# Fitting an antibody to the helices of UPF0342 protein PEPE_0673

How can antibody loops cover a surface where nonpolar side chains lie among glutamines and charged groups? Burying the former is favorable, but polar groups shut away from water need replacement partners. That is the problem posed by this mostly helical site on UPF0342 protein PEPE_0673, from Lactobacillaceae.

Target sequence, possibly a single domain: MAVNIYDTANQMEQEIRQTSEYKSLQEAFAEVRKDEHASALYSKFQDVQSNLQQKQMNGEELTEEEIKNVHEIADQIEKVDLIKDLMDKERNMNQLFSDVSQIIVKPIQELYKN

Starting antibody Fv: VH: QVQLQQSGPGLVKPSGTLSLTCAVSGAFYSFFISISWVRQSPGRGLEWIGGISYDGSTDYSPSLKSRVTMSVDQPKNQFSLHLTSVTAADTAVYYCARELLFFDYWGQGTLVTVSS VL: DIQLTQSPSSLSVSVGDRVTITCRASQAVFFLLAWYQQKPGKAPKLLLYAVKTLQSGVPSRFSGSGSGTDFTLTISSLQPEDFATYYCQHSLGGVFFGGGTKVEIK

In silico complex, binder last:
Amino acid sequence: MAVNIYDTANQMEQEIRQTSEYKSLQEAFAEVRKDEHASALYSKFQDVQSNLQQKQMNGEELTEEEIKNVHEIADQIEKVDLIKDLMDKERNMNQLFSDVSQIIVKPIQELYKN
Amino acid sequence: QVQLQQSGPGLVKPSGTLSLTCAVSGAFYSFFISISWVRQSPGRGLEWIGGISYDGSTDYSPSLKSRVTMSVDQPKNQFSLHLTSVTAADTAVYYCARELLFFDYWGQGTLVTVSS
Amino acid sequence: DIQLTQSPSSLSVSVGDRVTITCRASQAVFFLLAWYQQKPGKAPKLLLYAVKTLQSGVPSRFSGSGSGTDFTLTISSLQPEDFATYYCQHSLGGVFFGGGTKVEIK
């Protein structure tokens, strides 16, 4: 009697596509992509975020220009509802992933419980 | 428009727990954005208590670390401060502030008095 | 800990005066220095960050300078709304504020 956990994982990937969290995120991305300003600004924000994450991981200090750029991008993002809506949907999707991950790790966690 | 609205009781008994809430509106989240708590008293000036990012990661002032807890209710965009075992030295105006590398938005402040 | 020392602790000045406030760090703080304005009964307001960059909506009469350990906030021509207390702040190895400089009417 064989258990194929990878078939279950592939089924989960298909079912994630059917969740309201995923569908809402998909719609939010579509709305941002229709707006040239929002799309360009979101792309610039992702670049800034990636650079900051790399510097944090490497223990590197931000330059004066990077500090100014962070503040400029933040001011612009705060004025664009399409991007804030997209970020809210990203947060909902991340919560779903966290919930599912908690379920998956439960059998192992139980073994370490006295 | 980013706004920080504070709430919580202004009177706390000695040995009790100071509890404050900061509701944040009009903001977006990222790992480089945090909510910090800063307090101010006439004899001590401005003192950073600690900060919490939207994902729940915390960083506390070493002098207060043993007594402070911060949390976030992500669905409500509400950030909480708990300071235990308070004394008269904890009497101050408490602010929450958004930290985007520096403190660019501040709550209105809450005077908390520690008194019997 | 890197301490910040502001001087003077208070100033008596007139509208139109040039005001200079000094902040000295016990060790170098690079570009992690900011200035705040606070009026009685109000929260601090960010004026400058990264030593010399003006926050959005801050008048150009405010300027910042300095490097290493010595930093300066300058108000080129004081206005009635500038009577307040000013604080410097750094974020290197923790968050610390200066003791403040009260700018008051002569």
């Amino acid at each position: 009697m064989a258990v194929n956990i990878y078939d279950t994982a592939n089924q989960m990937e298909q079912e994630i596509r059917q969740t309201s969290e995923y569908k809402s995120l998909q719609e939010a991305f579509a709305e941002v992509r229709k707006d040239e300003h929002a799309s360009a600004l979101y792309s610039k924000f992702q670049d800034v975020q990636s650079n900051l994450q790399q510097k944090q991981m490497n223990g590197e200090e931000l330059t004066e220009e990077e500090i100014k750029n962070v503040h400029e991008i933040a001011d612009q993002i705060e004025k664009v509802d399409l991007i804030k809506d997209l970020m809210d949907k990203e947060r909902n999707m991340n919560q779903l992933f966290s919930d599912v991950s908690q379920i998956i790790v439960k059998p192992i966690q139980e073994l370490y419980k006295n | 428009q980013v706004q920080l609205q504070q709430s919580g009781p202004g009177l706390v008994k000695p040995s009790g727990t100071l509890s404050l809430t900061c509701a944040v509106s009009g903001a977006f989240y990222s790992f480089f954005i945090s909510i910090s708590w800063v307090r101010q008293s006439p004899g001590r000036g401005l003192e950073w208590i600690g900060g919490i990012s939207y994902d729940g990661s915390t960083d506390y002032s070493p002098s207060l670390k043993s007594r402070v807890t911060m949390s976030v209710d992500q669905p409500k965009n509400q950030f909480s401060l708990h300071l235990t075992s308070v004394t008269a030295a904890d009497t101050a105006v408490y602010y929450c502030a958004r930290e985007l590398l520096f403190f660019d938005y501040w709550g209105q402040g809450t005077l908390v008095t520690v008194s019997s | 800990d890197i301490q910040l020392t502001q001087s003077p602790s208070s100033l008596s000045v007139s509208v139109g005066d040039r005001v200079t406030i000094t902040c000295r760090a016990s060790q170098a703080v690079f570009f992690l220095l900011a200035w705040y304005q606070q009026k009685p009964g109000k929260a601090p307001k960010l004026l400058l960050y990264a030593v010399k960059t003006l926050q959005s909506g801050v008048p150009s009469r405010f300027s910042g300078s300095g490097s290493g350990t010595d930093f300066t906030l300058t108000i080129s021509s004081l206005q009635p709304e500038d009577f307040a207390t000013y604080y410097c702040q750094h974020s290197l190895g923790g968050v610390f504020f200066g003791g403040g400089t009260k700018v008051e009417i002569k």

All structures and binding outcomes here are computational estimates, and none has been measured. Numbering is sequential along each chain. Each step alters the best design so far, called the parent, and is compared with it.

## Step 1: heavy-chain Y29E

According to the structural model, heavy-chain Y29E decreases binding. The tyrosine, in CDR-H1, lies against target R91. Glutamate could in principle pair with that arginine, but the variant has no reliable placement, suggesting that opposite charge cannot replace the ring's packing. The parent stays.

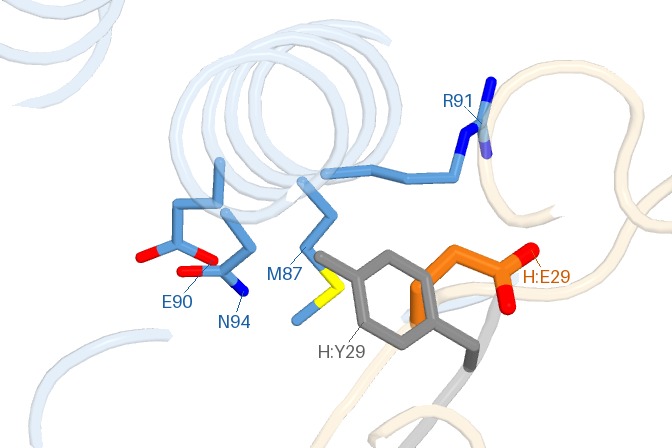
Heavy-chain Y29E near target M87, R91 and N94, with the old side chain gray, the new one orange and target residues blue. The close-ups each come from a single predicted structure, whose polar contacts are dashed; the text goes by what most predictions agree on, which may be fewer bonds.

## Step 2: heavy-chain F31P and F32L

The predicted effect of heavy-chain F31P with F32L is a large increase in binding. Heavy-chain F31 spans target Q49, L52, Q53 and Q56, whereas proline touches only Q49. Leucine keeps target Q49 and L52 but gives up F45 and V70. Hydrogen bonds appear from the heavy-chain G26 backbone to target K84 and from heavy-chain Q74 to target Q95.

A slimmer, stiffer CDR-H1 may seat better, though neither change can be credited alone. Both are carried forward.

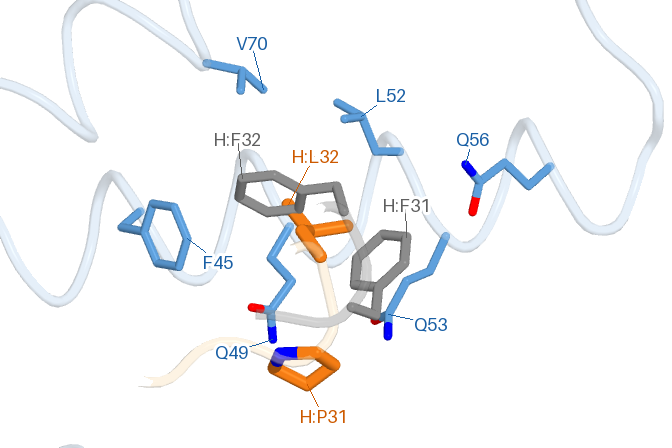
Heavy-chain F31P and F32L with target F45, Q49, L52, Q53, Q56 and V70.

## Step 3: heavy-chain L101D and D104R

Heavy-chain L101D with D104R greatly weakens predicted binding. In CDR-H3, L101 rests on target L62 and I67, while D104 only grazes target H71. No dependable pose emerges. Aspartate against nonpolar residues is a plausible cause, but the charge reversal may contribute. Both are dropped.

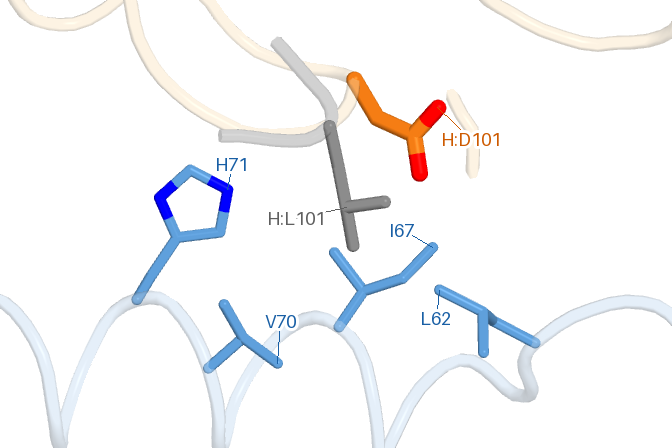
Heavy-chain L101D with target L62, I67, V70 and H71.

## Step 4: heavy-chain L32K

Heavy-chain L32K yields a much looser predicted binder than the parent. Leucine nestles against target Q49 and L52, and with lysine the model cannot settle on a complex. Neither neighbor offers a countercharge, so removing water from lysine is probably costly. Leucine stays.

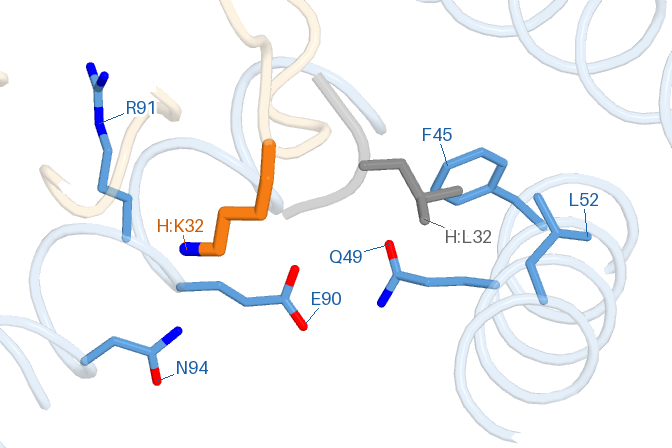
Heavy-chain L32K, laid onto the earlier design's pose, near target F45, Q49 and L52.

## Step 5: heavy-chain L32Y and light-chain Y49R

In the model, heavy-chain L32Y with light-chain Y49R sharply decreases binding. Tyrosine adds bulk where leucine meets target Q49 and L52. Arginine replaces a framework ring lying on target I67, K68 and H71, potentially bringing like charges together. The pose becomes uncertain, and either change could be responsible. Neither is kept.

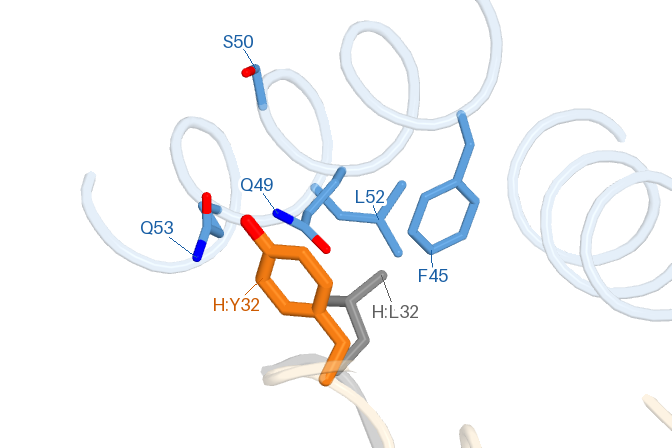
Heavy-chain L32Y, laid onto the earlier design's pose, near target F45, Q49 and L52.

## Step 6: heavy-chain Y29M

For heavy-chain Y29M, the computed result is a large decrease in binding. The parent's tyrosine now contacts both target M87 and R91, while the methionine variant cannot be placed reliably. Hydrophobicity alone seems insufficient, perhaps because a flat ring suits arginine better than a flexible chain does. Tyrosine remains.

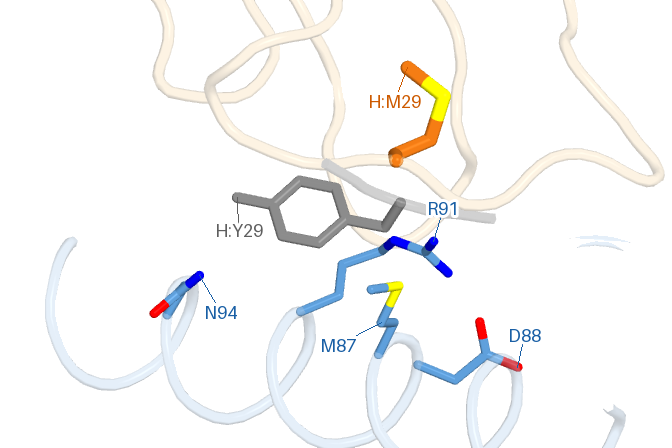
Heavy-chain Y29M with target M87, D88, R91 and N94.

## Step 7: heavy-chain S30N

Heavy-chain S30N weakens modelled binding. Asparagine still touches target F45 but loses serine's hydrogen bond to Q49. Despite some new contacts elsewhere, heavy-chain F28 leaves target F45 and A74, and heavy-chain G26 releases target K84. The larger side chain seems to displace the loop, and serine stays.

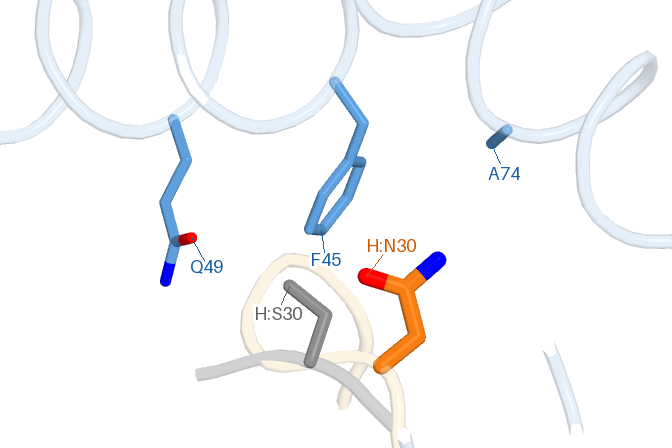
Heavy-chain S30N with target F45, Q49 and A74.

## Step 8: heavy-chain S53D and light-chain F31Y

Heavy-chain S53D with light-chain F31Y gives a tighter predicted binder than the parent. Heavy-chain position 53, in CDR-H2, has no consistent target contact before or after. In CDR-L1, either ring lies on target E64, and heavy-chain Q74 loses a backbone hydrogen bond to target R91. A hydroxyl may suit the polar surroundings, but the contacts do not explain the gain. Both changes enter the parent.

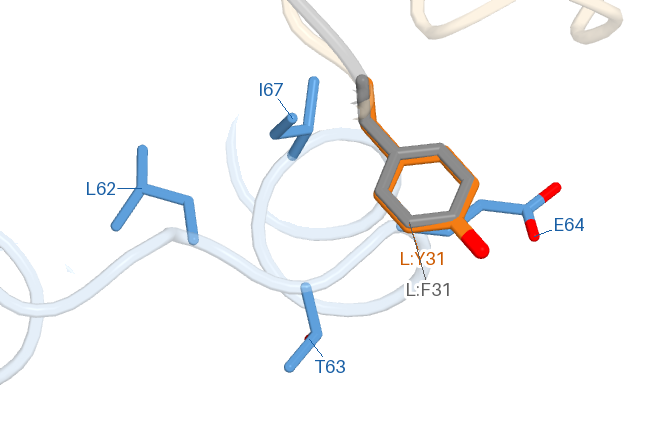
Light-chain F31Y with target L62, T63, E64 and I67.

## Step 9: heavy-chain F28Y and light-chain F30S

According to the model, heavy-chain F28Y with light-chain F30S decreases binding. Heavy-chain F28 sits among target F45, A74, I77, E78, K84 and M87, and tyrosine loses F45 and E78. Serine scarcely reaches target E61, which the light-chain ring had covered. Either loss of packing could matter, and the pair is discarded.

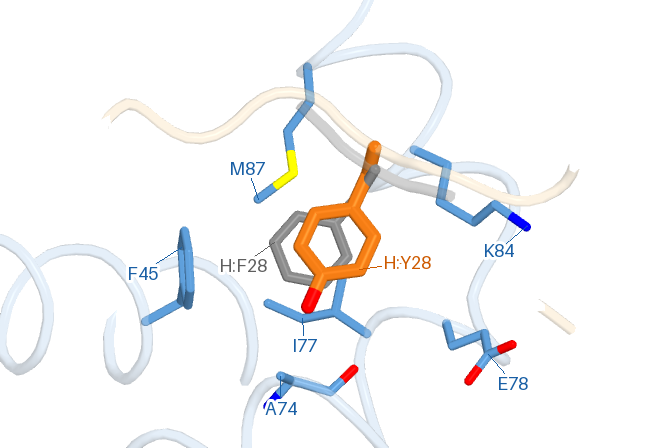
Heavy-chain F28Y with target F45, A74, I77, E78, K84 and M87.

## Step 10: heavy-chain P31I and light-chain T53P

The expected effect of heavy-chain P31I with light-chain T53P is a decrease in binding. Isoleucine reaches target Q53 as well as Q49, and the CDR-L2 proline keeps threonine's contact with target K68. However, heavy-chain L100 stops packing against target H71. Removing one proline and adding another may disturb both loops. The parent stands.

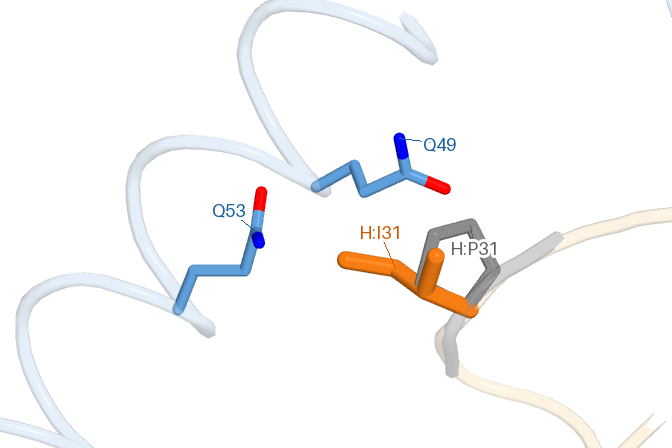
Heavy-chain P31I with target Q49 and Q53.

## Step 11: heavy-chain L101I and light-chain F30W

Heavy-chain L101I with light-chain F30W has little effect on predicted binding. Isoleucine keeps target I67 but loses L62, and tryptophan covers target E61 as phenylalanine does. Both changes preserve side-chain character, which may explain the tolerance. Neither is adopted.

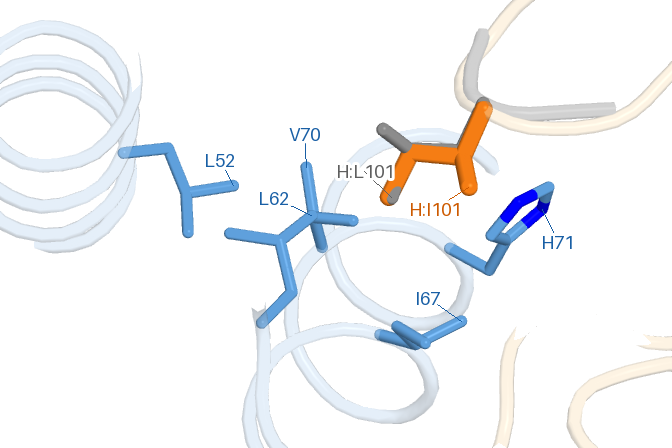
Heavy-chain L101I near target L62, I67, V70 and H71.

## Step 12: heavy-chain Y29W and L32W

Heavy-chain Y29W with L32W makes a far looser predicted binder. Heavy-chain W29 holds target R91, adding a backbone hydrogen bond, but loses M87. Heavy-chain W32 keeps target L52 and trades Q49 for F45, V48 and V70. Heavy-chain S30 and P31 also lose target Q49, suggesting that the bulky rings push CDR-H1 out of position. Both are rejected.

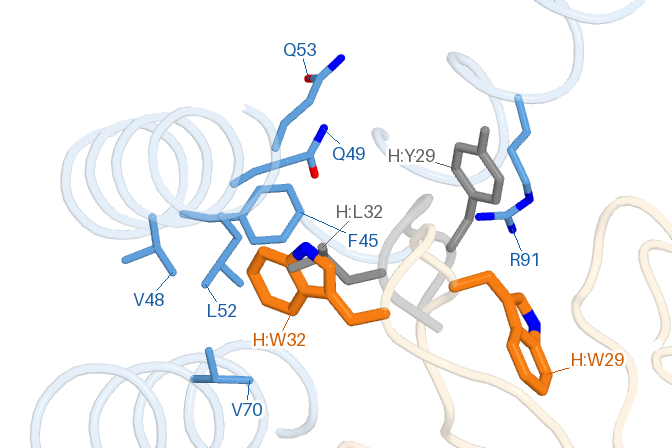
Heavy-chain Y29W and L32W with target F45, V48, Q49, L52, V70 and R91.

## Step 13: heavy-chain F28Y and P31L

In the model, heavy-chain F28Y with P31L strongly decreases binding. One change adds a hydroxyl to the ring beside target F45 and I77, and the other frees the backbone beside target Q49. With no trustworthy pose, their roles cannot be separated. The parent is unchanged.

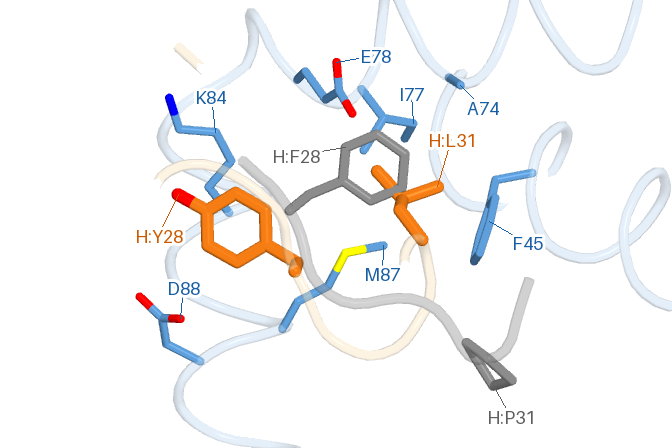
Heavy-chain F28Y and P31L, with target residues including F45, I77 and M87.

## Step 14: light-chain L92K

For light-chain L92K, the prediction is an increase in binding. This CDR-L3 leucine has no lasting target contact, whereas lysine lies against target E61 and forms a salt bridge with it. Heavy-chain L32 also gains target F45. Unlike the lysine in step 4, this one finds an acidic partner, which probably explains the gain. It joins the parent.

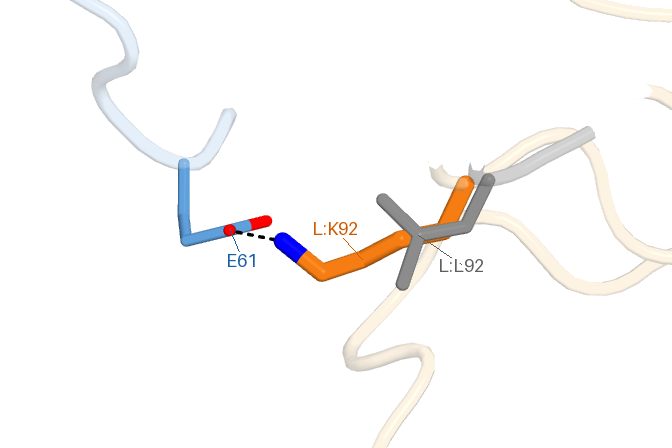
Light-chain L92K with target E61.

## Step 15: heavy-chain Y54L

Heavy-chain Y54L leaves predicted binding about the same. Leucine loses the CDR-H2 ring's packing on target R91, but the backbone hydrogen bond to that residue survives. The backbone may matter more than the side chain here. The parent keeps tyrosine.

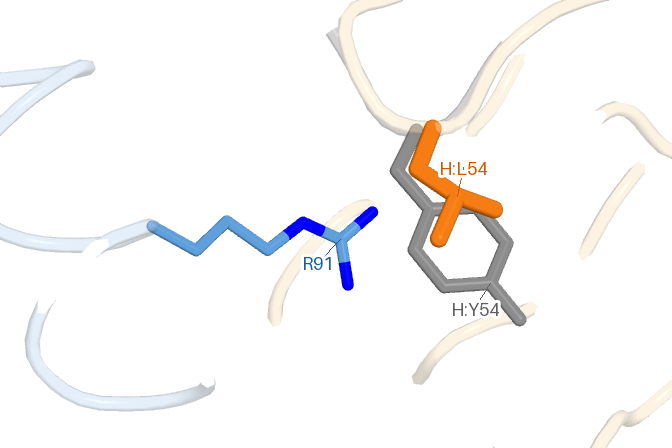
Heavy-chain Y54L with target R91.

## Step 16: heavy-chain F28Y and light-chain Y31F

Heavy-chain F28Y with light-chain Y31F produces a much looser modelled binder. The heavy-chain ring loses target F45, A74 and K84. The light-chain ring, which in the parent touches target T63 and E64, retains only E64. Both sites may contribute, and neither change is kept.

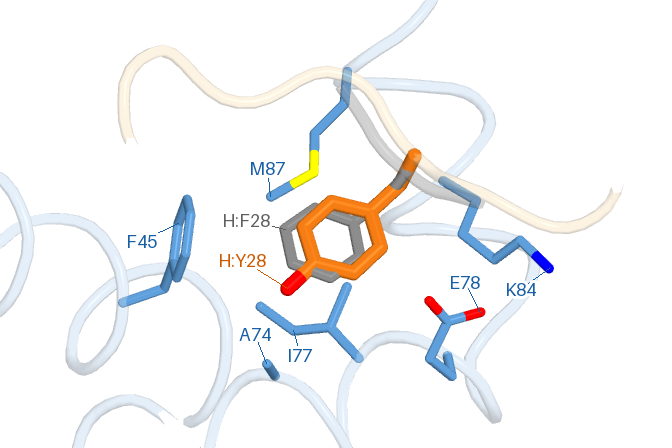
Heavy-chain F28Y near target F45, A74, I77 and K84.

## Step 17: heavy-chain F28Y and light-chain T53I

The model has heavy-chain F28Y with light-chain T53I greatly decreasing binding. Isoleucine adds target E64 to threonine's K68 contact, but tyrosine loses target F45 and A74, and CDR-H3 loses packing on target I67 and H71. The repeated loss of F45 suggests that the hydroxyl fits this nonpolar patch poorly, although F28Y is never tested alone. The parent stays.

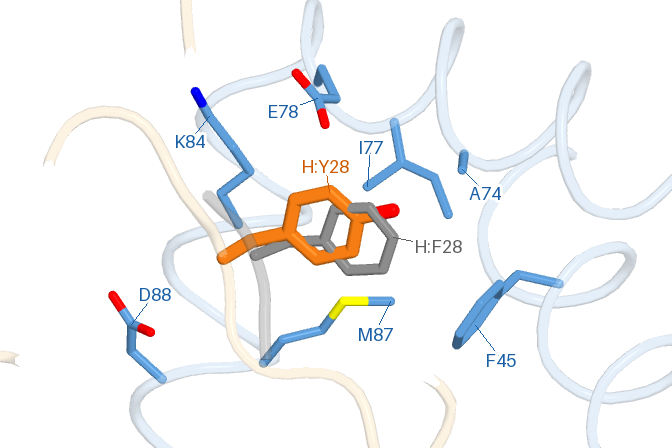
Heavy-chain F28Y with target F45, A74, I77, M87 and D88.

## Step 18: heavy-chain F28H and D55Y

The computed effect of heavy-chain F28H with D55Y is a decrease in binding. Histidine hydrogen-bonds to target D88 and the K84 backbone, and its own backbone bonds to E78, but it abandons F45, A74, I77 and M87. In CDR-H2, tyrosine reaches target N94, whereas aspartate only brushes R91. The new contacts apparently cannot repay the lost nonpolar packing. Both changes are dropped.

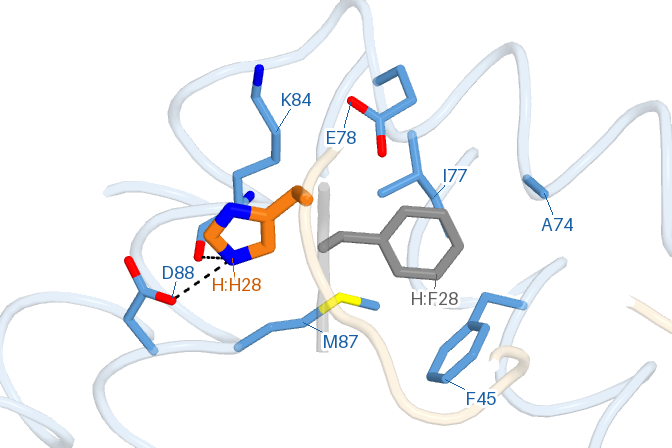
Heavy-chain F28H with target F45, A74, I77, E78, K84, M87 and D88.

## The best design

The best design comes from step 14 and carries heavy-chain F31P, F32L and S53D with light-chain F31Y and L92K. It is predicted to bind far better than the start, with moderate confidence in the modelled interface.

Final sequences: VH: QVQLQQSGPGLVKPSGTLSLTCAVSGAFYSPLISISWVRQSPGRGLEWIGGIDYDGSTDYSPSLKSRVTMSVDQPKNQFSLHLTSVTAADTAVYYCARELLFFDYWGQGTLVTVSS VL: DIQLTQSPSSLSVSVGDRVTITCRASQAVFYLLAWYQQKPGKAPKLLLYAVKTLQSGVPSRFSGSGSGTDFTLTISSLQPEDFATYYCQHSKGGVFFGGGTKVEIK

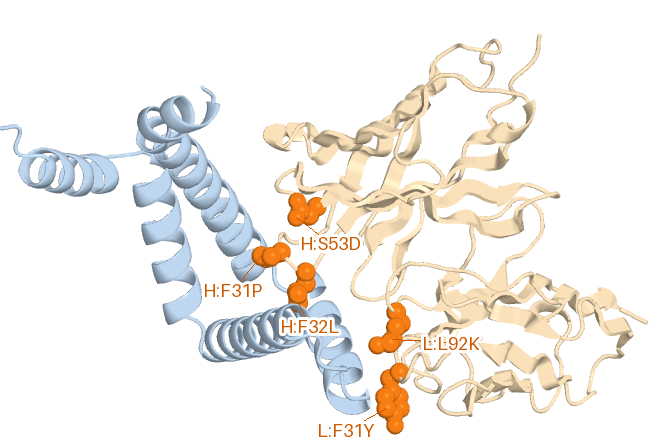
The final complex, with the target pale blue, the binder pale orange and side chains that differ from the start as orange spheres.

## What this target wants from a binder

The predictions favor a closely fitted CDR-H1. On the heavy chain, that means phenylalanine at 28 against target F45, A74, I77 and M87, tyrosine at 29 against target R91, and a small serine at 30 bonding to target Q49. Proline at 31 and leucine at 32 are favored as a pair beside target Q49 and L52.

Around target L62, I67, V70 and H71, the model favors nonpolar heavy-chain residues at 100 to 102, supported by light-chain Y49. Aromatic light-chain residues at 30 and 31 cover target E61 and E64. Positive charges sit where acids can answer them: light-chain K92 with target E61, light-chain K52 with target E64, and heavy-chain R98 with target E78.

The predictions discourage charge against nonpolar patches, polar rings at heavy-chain 28, loss of the ring at heavy-chain 29 and extra bulk at heavy-chain 30 to 32, though much of this evidence comes from paired changes.